The target is a protein from an unclassified Mesorhizobium, annotated as inosine-5'-monophosphate dehydrogenase; the sequence may represent just one domain. Its site comprises a loop running from E74 to F80, a helical face bearing D87, K90, I91, K94 and H95, the strand residues L43 to G45, and K107 in another loop, as numbered below.

Target sequence: MQVQEIMSRRTELVGPNTTIRDAARKMRADNLGALPVGENDRLVGMVTDRDIVMRGVAEERSAGNTTVREVMSEHVYWCFDDADITDAAKIMAKHQVRRLPVINHDKRLVGVIALADLGRTDEEAAKIALEGVSEATDDPRR

The binder is a nanobody, with three binding loops called CDR1, CDR2 and CDR3. Numbering is sequential along each chain and follows no antibody scheme.

Starting nanobody: DVQLQESGGGLVQAGGSLRLSCAASGSLDDLNLLGWWRQAPGKEREFVARIEGGVVTTLADSVKGRFTISIDSAENTLALQMNRLKPEDTAVYYCFASNLRDYWGQGTQVTVSS

Co-folded model of the target and the binder:
């Protein structure tokens, strides 16, 4: 079963010029700790609530004037849309993340796959991912 | 911007082994796709091996069972162990890395003599 068969389409992301205030509001509204950052249909980074706190608030930056680009990580774990969902689950487990941006082979951001998507569809893939993230340490990027 | 530098190429007799290494200027743990490609004279560059997300390995059919790809996190290097080499493995081998952009090494020559 491929990632693109069960992923959420491109509704859970922000742009690099989005303010950290608006990004935080979207995280709260969607109950998410991390958002992919897209520009012109391409993945350009990842921003987390920890990024906003550590690189925004801790640096005394204005929430209304500081952009996602200024605090985001360009070190992003992602998967291909045609990847097997068990491979996506292994990447989630390895890096202790519950969501992966999904790109196609033209490097376009096409969606997000989450641990919850696996849980609705494939018990073995969900087990792999859940066991990995349940072994989590206090990694500030997760 | 990531810089990649291959090493370990050379001349080896058929049946022999070589280990290629690729050093990176940034942390390899932060790169989503790492791999090796090769180009023989007069042919197009072809896929050899890759690691996705640091955990998912894929090898081209022509090298399965003979080549192993790995990451040495302590040395921050990507390695390709090549065993039971054949003359057909003669090529320039390129280290490849990708996160949001693609990065290529300059290549290292591997020559397998009969």
């Amino acid at each position: 079963m491929q990632v693109q068969e069960i992923m959420s389409r491109r509704t859970e992301l922000v742009g690099p010029n989005t303010t950290i205030r608006d990004a935080a509001r979207k995280m709260r509204a969607d109950n998410l700790g991390a958002l992919p950052v897209g520009e012109n249909d391409r993945l350009v980074g990842m921003v987390t609530d920890r990024d906003i706190v550590m690189r925004g608030v801790a640096e005394e930056r204005s929430a209304g004037n500081t952009t996602v680009r200024e605090v985001m990580s360009e070190h992003v774990y992602w998967c291909f849309d045609d990847a097997d969902i068990t491979d996506a689950a292994k990447i989630m487990a390895k890096h202790q993340v519950r969501r992966l941006p999904v790109i196609n082979h033209d490097k376009r951001l096409v969606g997000v796959i989450a641990l919850a998507d696996l849980g609705r569809t494939d018990e073995e893939a969900a087990k792999i991912a859940l066991e990995g993230v349940s072994e989590a340490t206090d990694d500030p990027r997760r | 911007d990531v810089q990649l530098q291959e090493s370990g190429g050379g001349l080896v007799q058929a049946g022999g082994s070589l280990r290629l290494s690729c050093a990176a200027s940034g942390s390899l743990d932060d790169l989503n796709l790492l791999g090796w490609w090769r180009q023989a004279p007069g042919k197009e560059r072809e896929f050899v091996a890759r690691i996705e997300g640091g955990v998912v390995t894929t090898l081209a059919d022509s090298v399965k069972g003979r080549f192993t790809i790995s990451i040495d996190s302590a040395e921050n290097t990507l390695a390709l162990q090549m065993n039971r080499l054949k003359p057909e493995d003669t090529a320039v081998y390129y280290c490849f890395a990708s996160n949001l952009r693609d990065y290529w090494g300059q290549g290292t020559q591997v020559t397998v003599s009969s």

All structures and effects described here come from computation, and none from experiment. Each round makes substitutions in the parent sequence, the best design up to that point, and is judged against it.

Q: What does L33M+G53Y do to the starting nanobody?

A: It makes a far poorer predicted binder. In the parent, L33 of CDR1 rests against target F80, and G53 of CDR2 hydrogen-bonds through its backbone to target H95. The variant cannot be placed reliably. Glycine has no side chain, so a tyrosine may crowd this close approach, though methionine could share the blame.

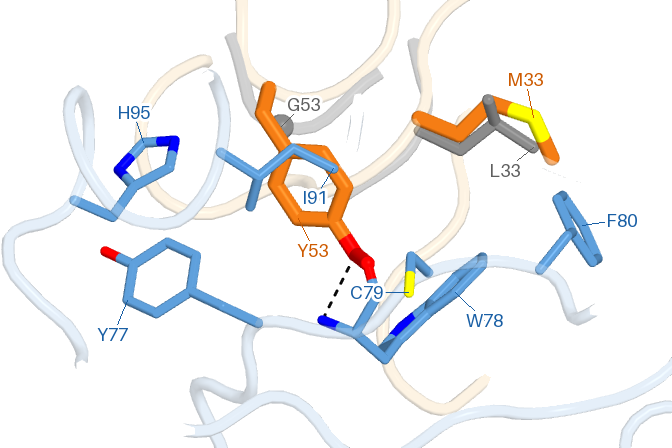
G53Y+L33M near target F80 and H95, with old side chains gray, new ones orange and target residues blue. Throughout, dashed lines are the polar contacts of just the one model drawn; the description keeps to bonds found in a majority of the models.

Q: How does D29W+N99V fare?

A: It is greatly inferior by the score, with no dependable model of the complex. The binder's D29 (CDR1) makes a backbone hydrogen bond to target Y77, while its N99 (CDR3) hydrogen-bonds with target E74 and W78. Valine cannot reproduce asparagine's side-chain bond to the E74 backbone, and tryptophan adds considerable bulk.

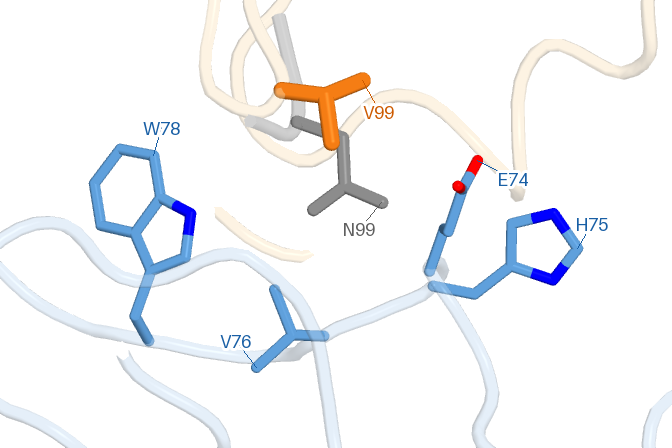
N99V beside target E74, H75, V76 and W78.

Q: What follows from N32I+D102Q?

A: The pair is predicted to be severely damaging. In CDR1, N32 lies against target W78 and hydrogen-bonds to its backbone; in CDR3, D102 forms a salt bridge with target K107. The variant's position is unresolved, but isoleucine lacks a polar group and glutamine lacks a charge, so either loss could matter.

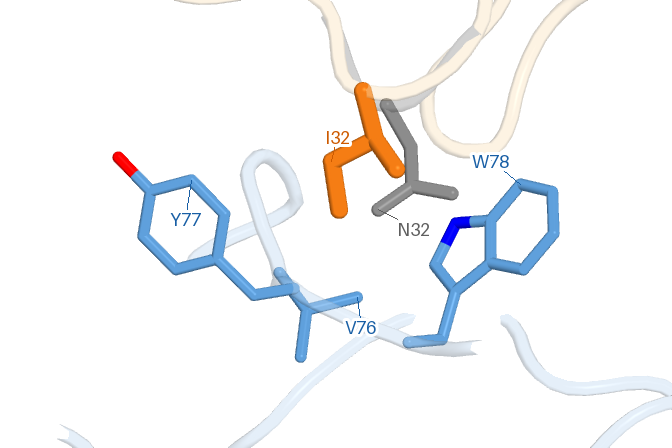
N32I beside target V76, Y77 and W78.

Q: What about E52F+G53T, side by side in CDR2?

A: Predicted binding is much poorer, and no trustworthy arrangement emerges. The parent's E52 only grazes target F80 and I91. Phenylalanine seems chemically suited to those greasy residues, but it may be too large, or threonine may obstruct the neighboring backbone's approach to target H95.

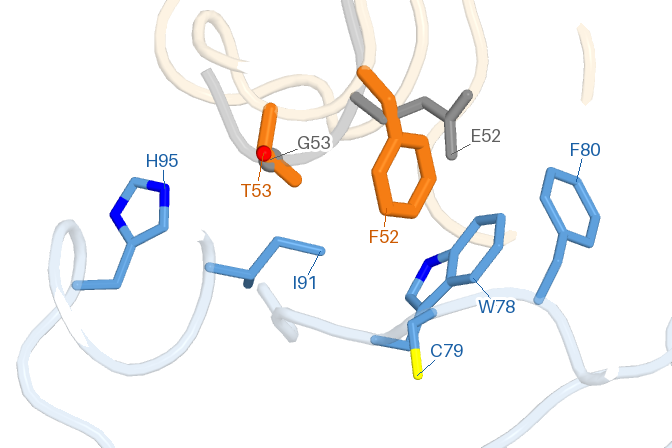
G53T+E52F near target F80, I91 and H95.

Q: How does CDR3 respond to L100Y+D102G?

A: The design is far inferior by the score and finds no convincing placement. The binder's L100 nestles among target L43, V44, E74 and V76, a largely hydrophobic patch that may not fit tyrosine. Glycine also removes the charge that pairs with target K107.

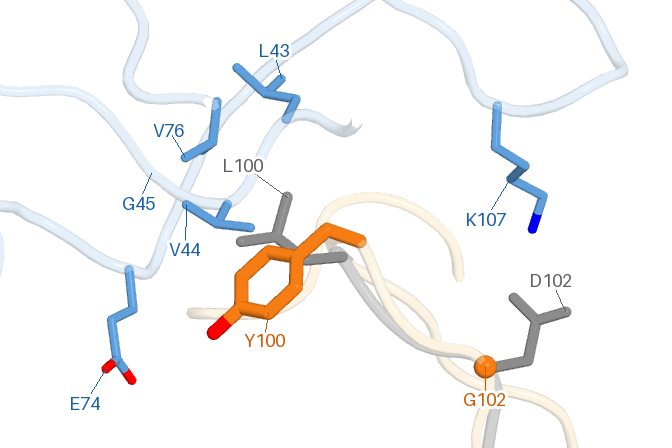
L100Y+D102G near target L43, V44, V76 and K107.

Q: What is the effect of N32R+V56I?

A: This is a much poorer predicted binder, whose docking is uncertain. In CDR2, V56 leans on target D87, and isoleucine is a modest enlargement. Arginine is the more drastic change, putting a long, charged chain where the compact N32 meets the target's W78 backbone.

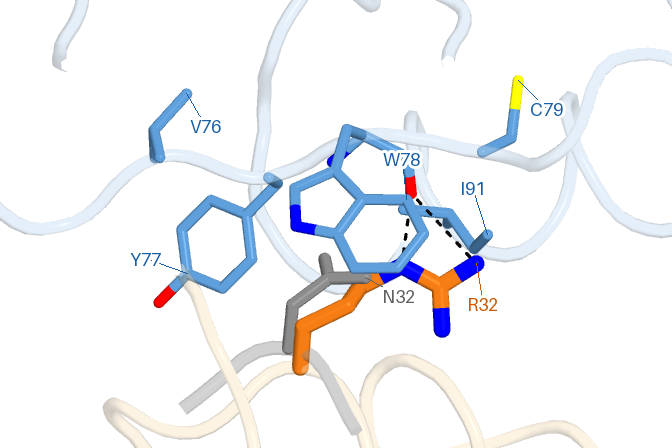
N32R near target Y77, W78 and I91.

Q: And D30S+N32R?

A: Heavy damage is predicted, again without a reliable complex. Serine cannot keep the salt bridge between the binder's D30, in CDR1, and target R141. Arginine at 32 is common to this round and the previous one, which casts suspicion on it without isolating it.

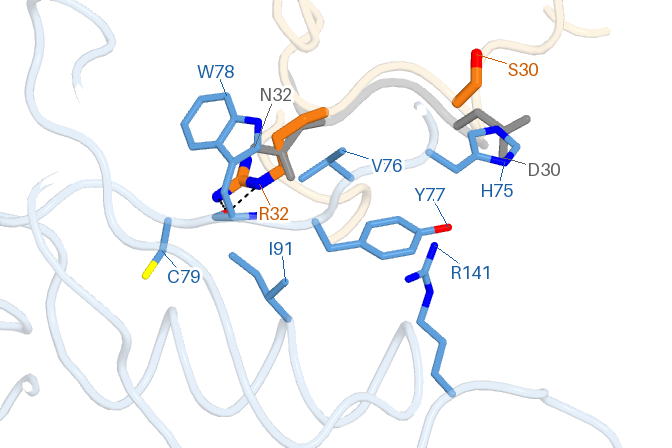
N32R+D30S with target Y77, W78 and R141.

Q: What comes of L33R+G53A?

A: By the score it is far inferior, and its placement is unclear. Arginine brings a charge to the binder's contact with the aromatic F80 of the target. Alanine adds only a methyl group, but even that could matter if the binder needs glycine's unusual backbone freedom near target H95.

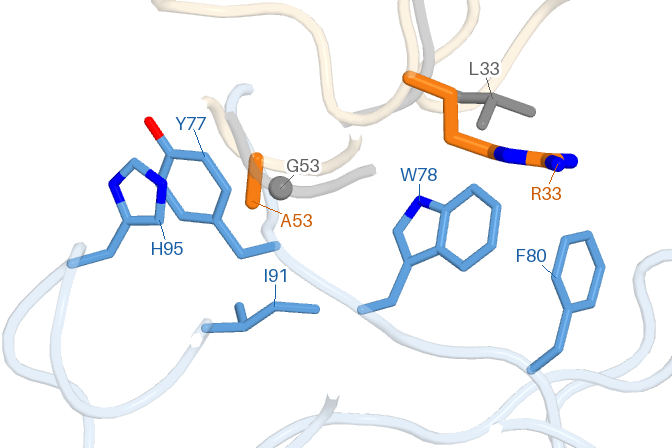
G53A+L33R near target W78, F80 and H95.

Q: How does N32H+E52L compare?

A: It is a better predicted binder and becomes the parent sequence. The binder's H32 keeps the hydrogen bond to the target's W78 backbone and now lies against both Y77 and W78. Its L52 settles against target W78, F80 and I91, where glutamate made only glancing contact, and its V56 also reaches I91.

Histidine offers a ring while still hydrogen-bonding, and leucine replaces a charge beside a hydrophobic surface. Both are plausible gains, but their contributions cannot be separated. Nearby contacts rearrange too: the binder's D30 now meets target H75, and its L33 meets target W78.

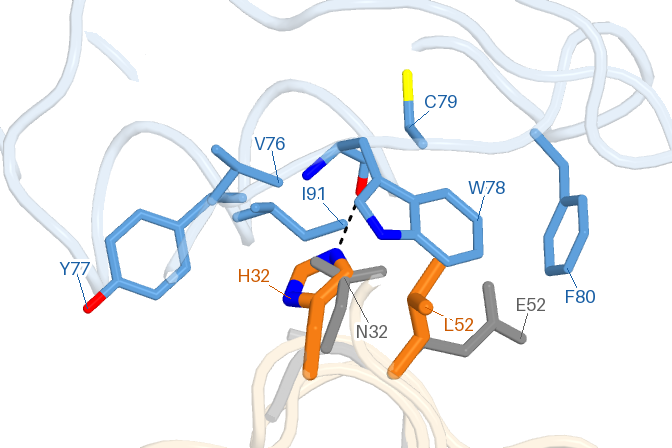
N32H+E52L against target Y77, W78, F80 and I91.

Q: What does D29S+H32V do to this parent?

A: It is predicted to be strongly damaging. The binder's V32 still touches target Y77 and W78 but loses the hydrogen bond, and its L100 loses contact with target V76. S29 merely brushes target H75 and Y77, where D29 had no consistent partner in this parent. Hydrophobic contact alone therefore seems insufficient at 32.

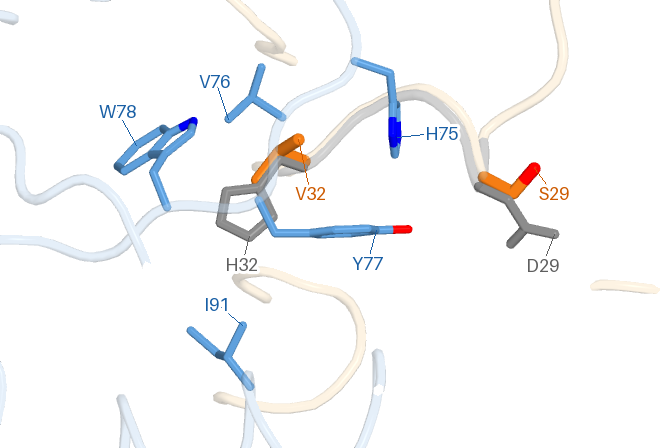
H32V+D29S beside target H75, Y77 and W78.

Q: How does L33F+G53Q turn out?

A: The result is a far poorer predicted binder with no credible binding geometry. Both binder residues grow, one beside target W78 and the other beside target H95, so crowding is a reasonable guess.

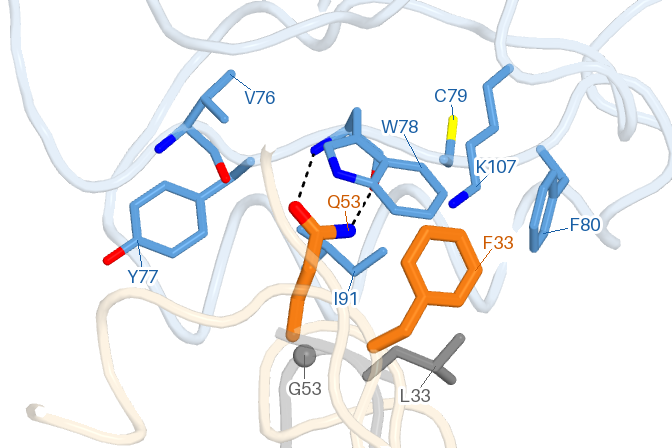
G53Q+L33F near target W78, F80 and I91.

Q: What happens with H32Y+N99R?

A: The variant is greatly inferior by the score, and the nanobody shifts on the target. Its Y32 holds no consistent contact, so a ring by itself is apparently not enough. R99 gives up the hydrogen bond to the target's E74 backbone and only skims E74, W78 and K107.

The binder's D30 gains a salt bridge to target K94 and contact with H95, and its L31 reaches target H75. These seem poor compensation as L100 pulls away from target L43, V44 and V76.

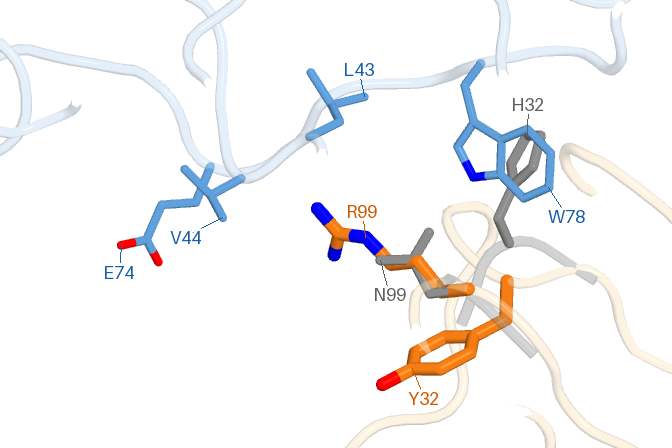
N99R+H32Y near target L43, V44, E74 and W78, with the old binder laid onto the new pose.

Q: What do R50S+V56T do in CDR2?

A: They make predicted binding much poorer. The binder's R50 lightly touches target F80, which serine does not reach. T56 stays against target D87 but loses I91, perhaps because a hydroxyl suits that greasy neighbor less than a methyl does. Farther away, the binder's N99 loses its bond to the target's E74 backbone.

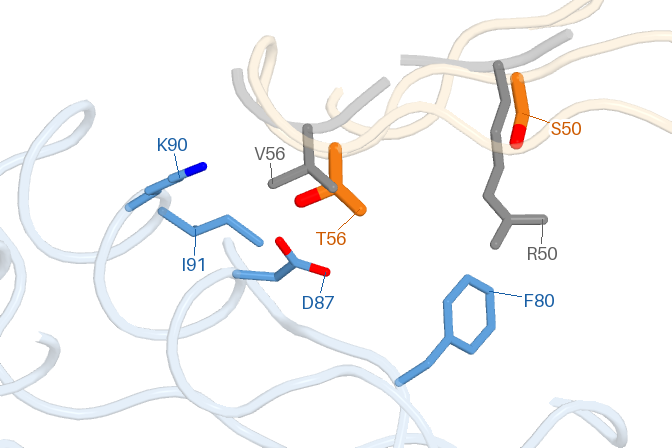
V56T+R50S near target F80, D87 and I91.

Q: What is the outcome of L52I+G53Y?

A: Severe damage is predicted, and the complex cannot be modelled with confidence. Isoleucine branches closer to the backbone than leucine and may fit target W78, F80 and I91 differently. Tyrosine at binder position 53, also present in the first round, is the likelier cause.

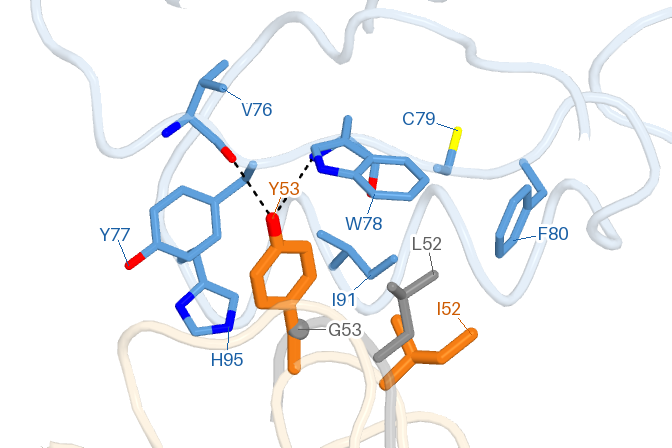
G53Y+L52I near target W78, F80, I91 and H95.

Q: How about G53N+N99L?

A: The pair is far inferior by the score and leaves the docking unsettled. Asparagine adds bulk near target H95. Leucine is close to the binder's N99 in size, but its side chain cannot hydrogen-bond to the target's E74 backbone.

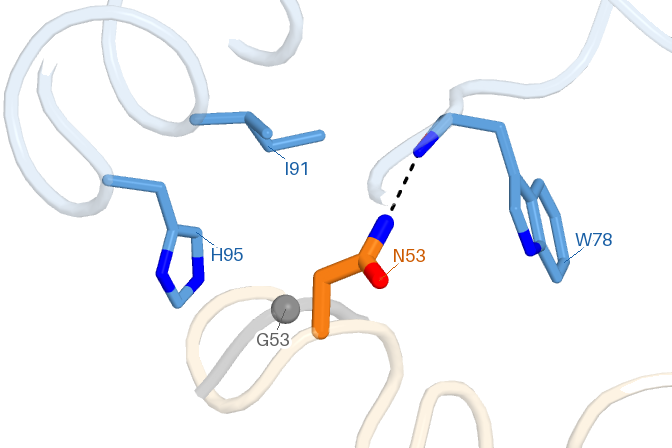
G53N near target W78, I91 and H95.

Q: Where does D30L+G53S leave the design?

A: It is a much poorer predicted binder. The binder's L30 keeps contact with target H75 and adds a backbone hydrogen bond to it. S53 keeps the backbone bond to target H95, adds another hydrogen bond there and touches target I91. These contacts do not explain the decline; extra interactions need not mean a better design.

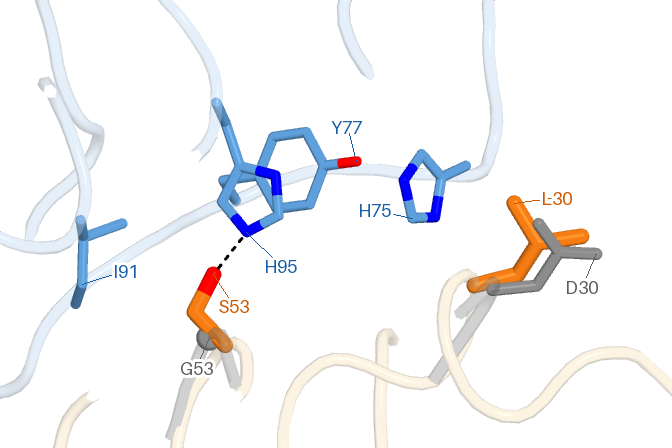
G53S+D30L beside target H75, I91 and H95.

Q: What does L33D+G54H bring?

A: It is predicted to be advantageous, and both substitutions are kept. The binder's D33 lies against target W78, as leucine did. In CDR2, H54 just brushes target K94, where glycine had no regular contact. Such small differences leave the gain unexplained, and neither substitution can be credited alone.

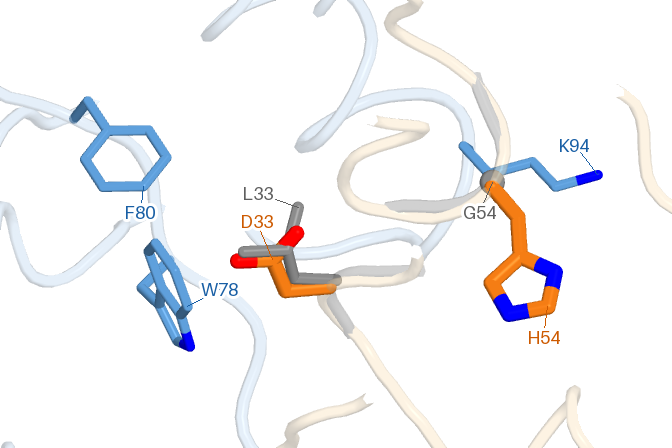
L33D+G54H near target W78, F80 and K94.

The best design overall carries N32H+L33D+E52L+G54H. It is far superior to the starting nanobody by the score, with a moderately confident predicted interface.

Final nanobody: DVQLQESGGGLVQAGGSLRLSCAASGSLDDLHDLGWWRQAPGKEREFVARILGHVVTTLADSVKGRFTISIDSAENTLALQMNRLKPEDTAVYYCFASNLRDYWGQGTQVTVSS

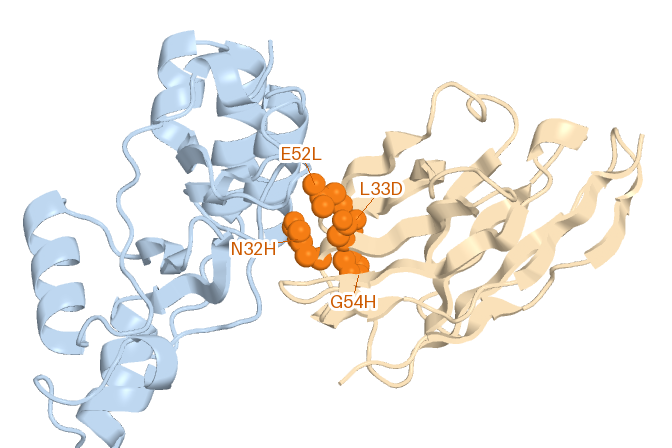
The whole final complex, with the target pale blue, the binder pale orange and side chains that differ from the start as orange spheres.

What the predictions favor for this target is hydrophobic contact combined with hydrogen bonds to the backbone of its E74 to F80 loop. At binder position 32, they favor histidine, which lies against target Y77 and W78 while bonding to the W78 backbone. At 52 they favor leucine, against target W78, F80 and I91, with R50 also meeting F80. The binder's V55 and V56 cover the target helix around K90 and I91, and G53 brings its backbone up to target H95. In CDR3, the favored set is a small amide at 99 for the target's loop backbone, leucine at 100 for target L43, V44 and V76, and an acid at 102 for target K107. Aspartate at 33 and histidine at 54 are favored as a pair, for unclear reasons.

The predictions argue against any tested replacement for the binder's G53, against isoleucine, valine, arginine or tyrosine at 32, and against giving up N99 or D102. Every substitution was tested with a partner, so these warnings are inferences, best supported at 53 and 32, where the pattern recurs most often.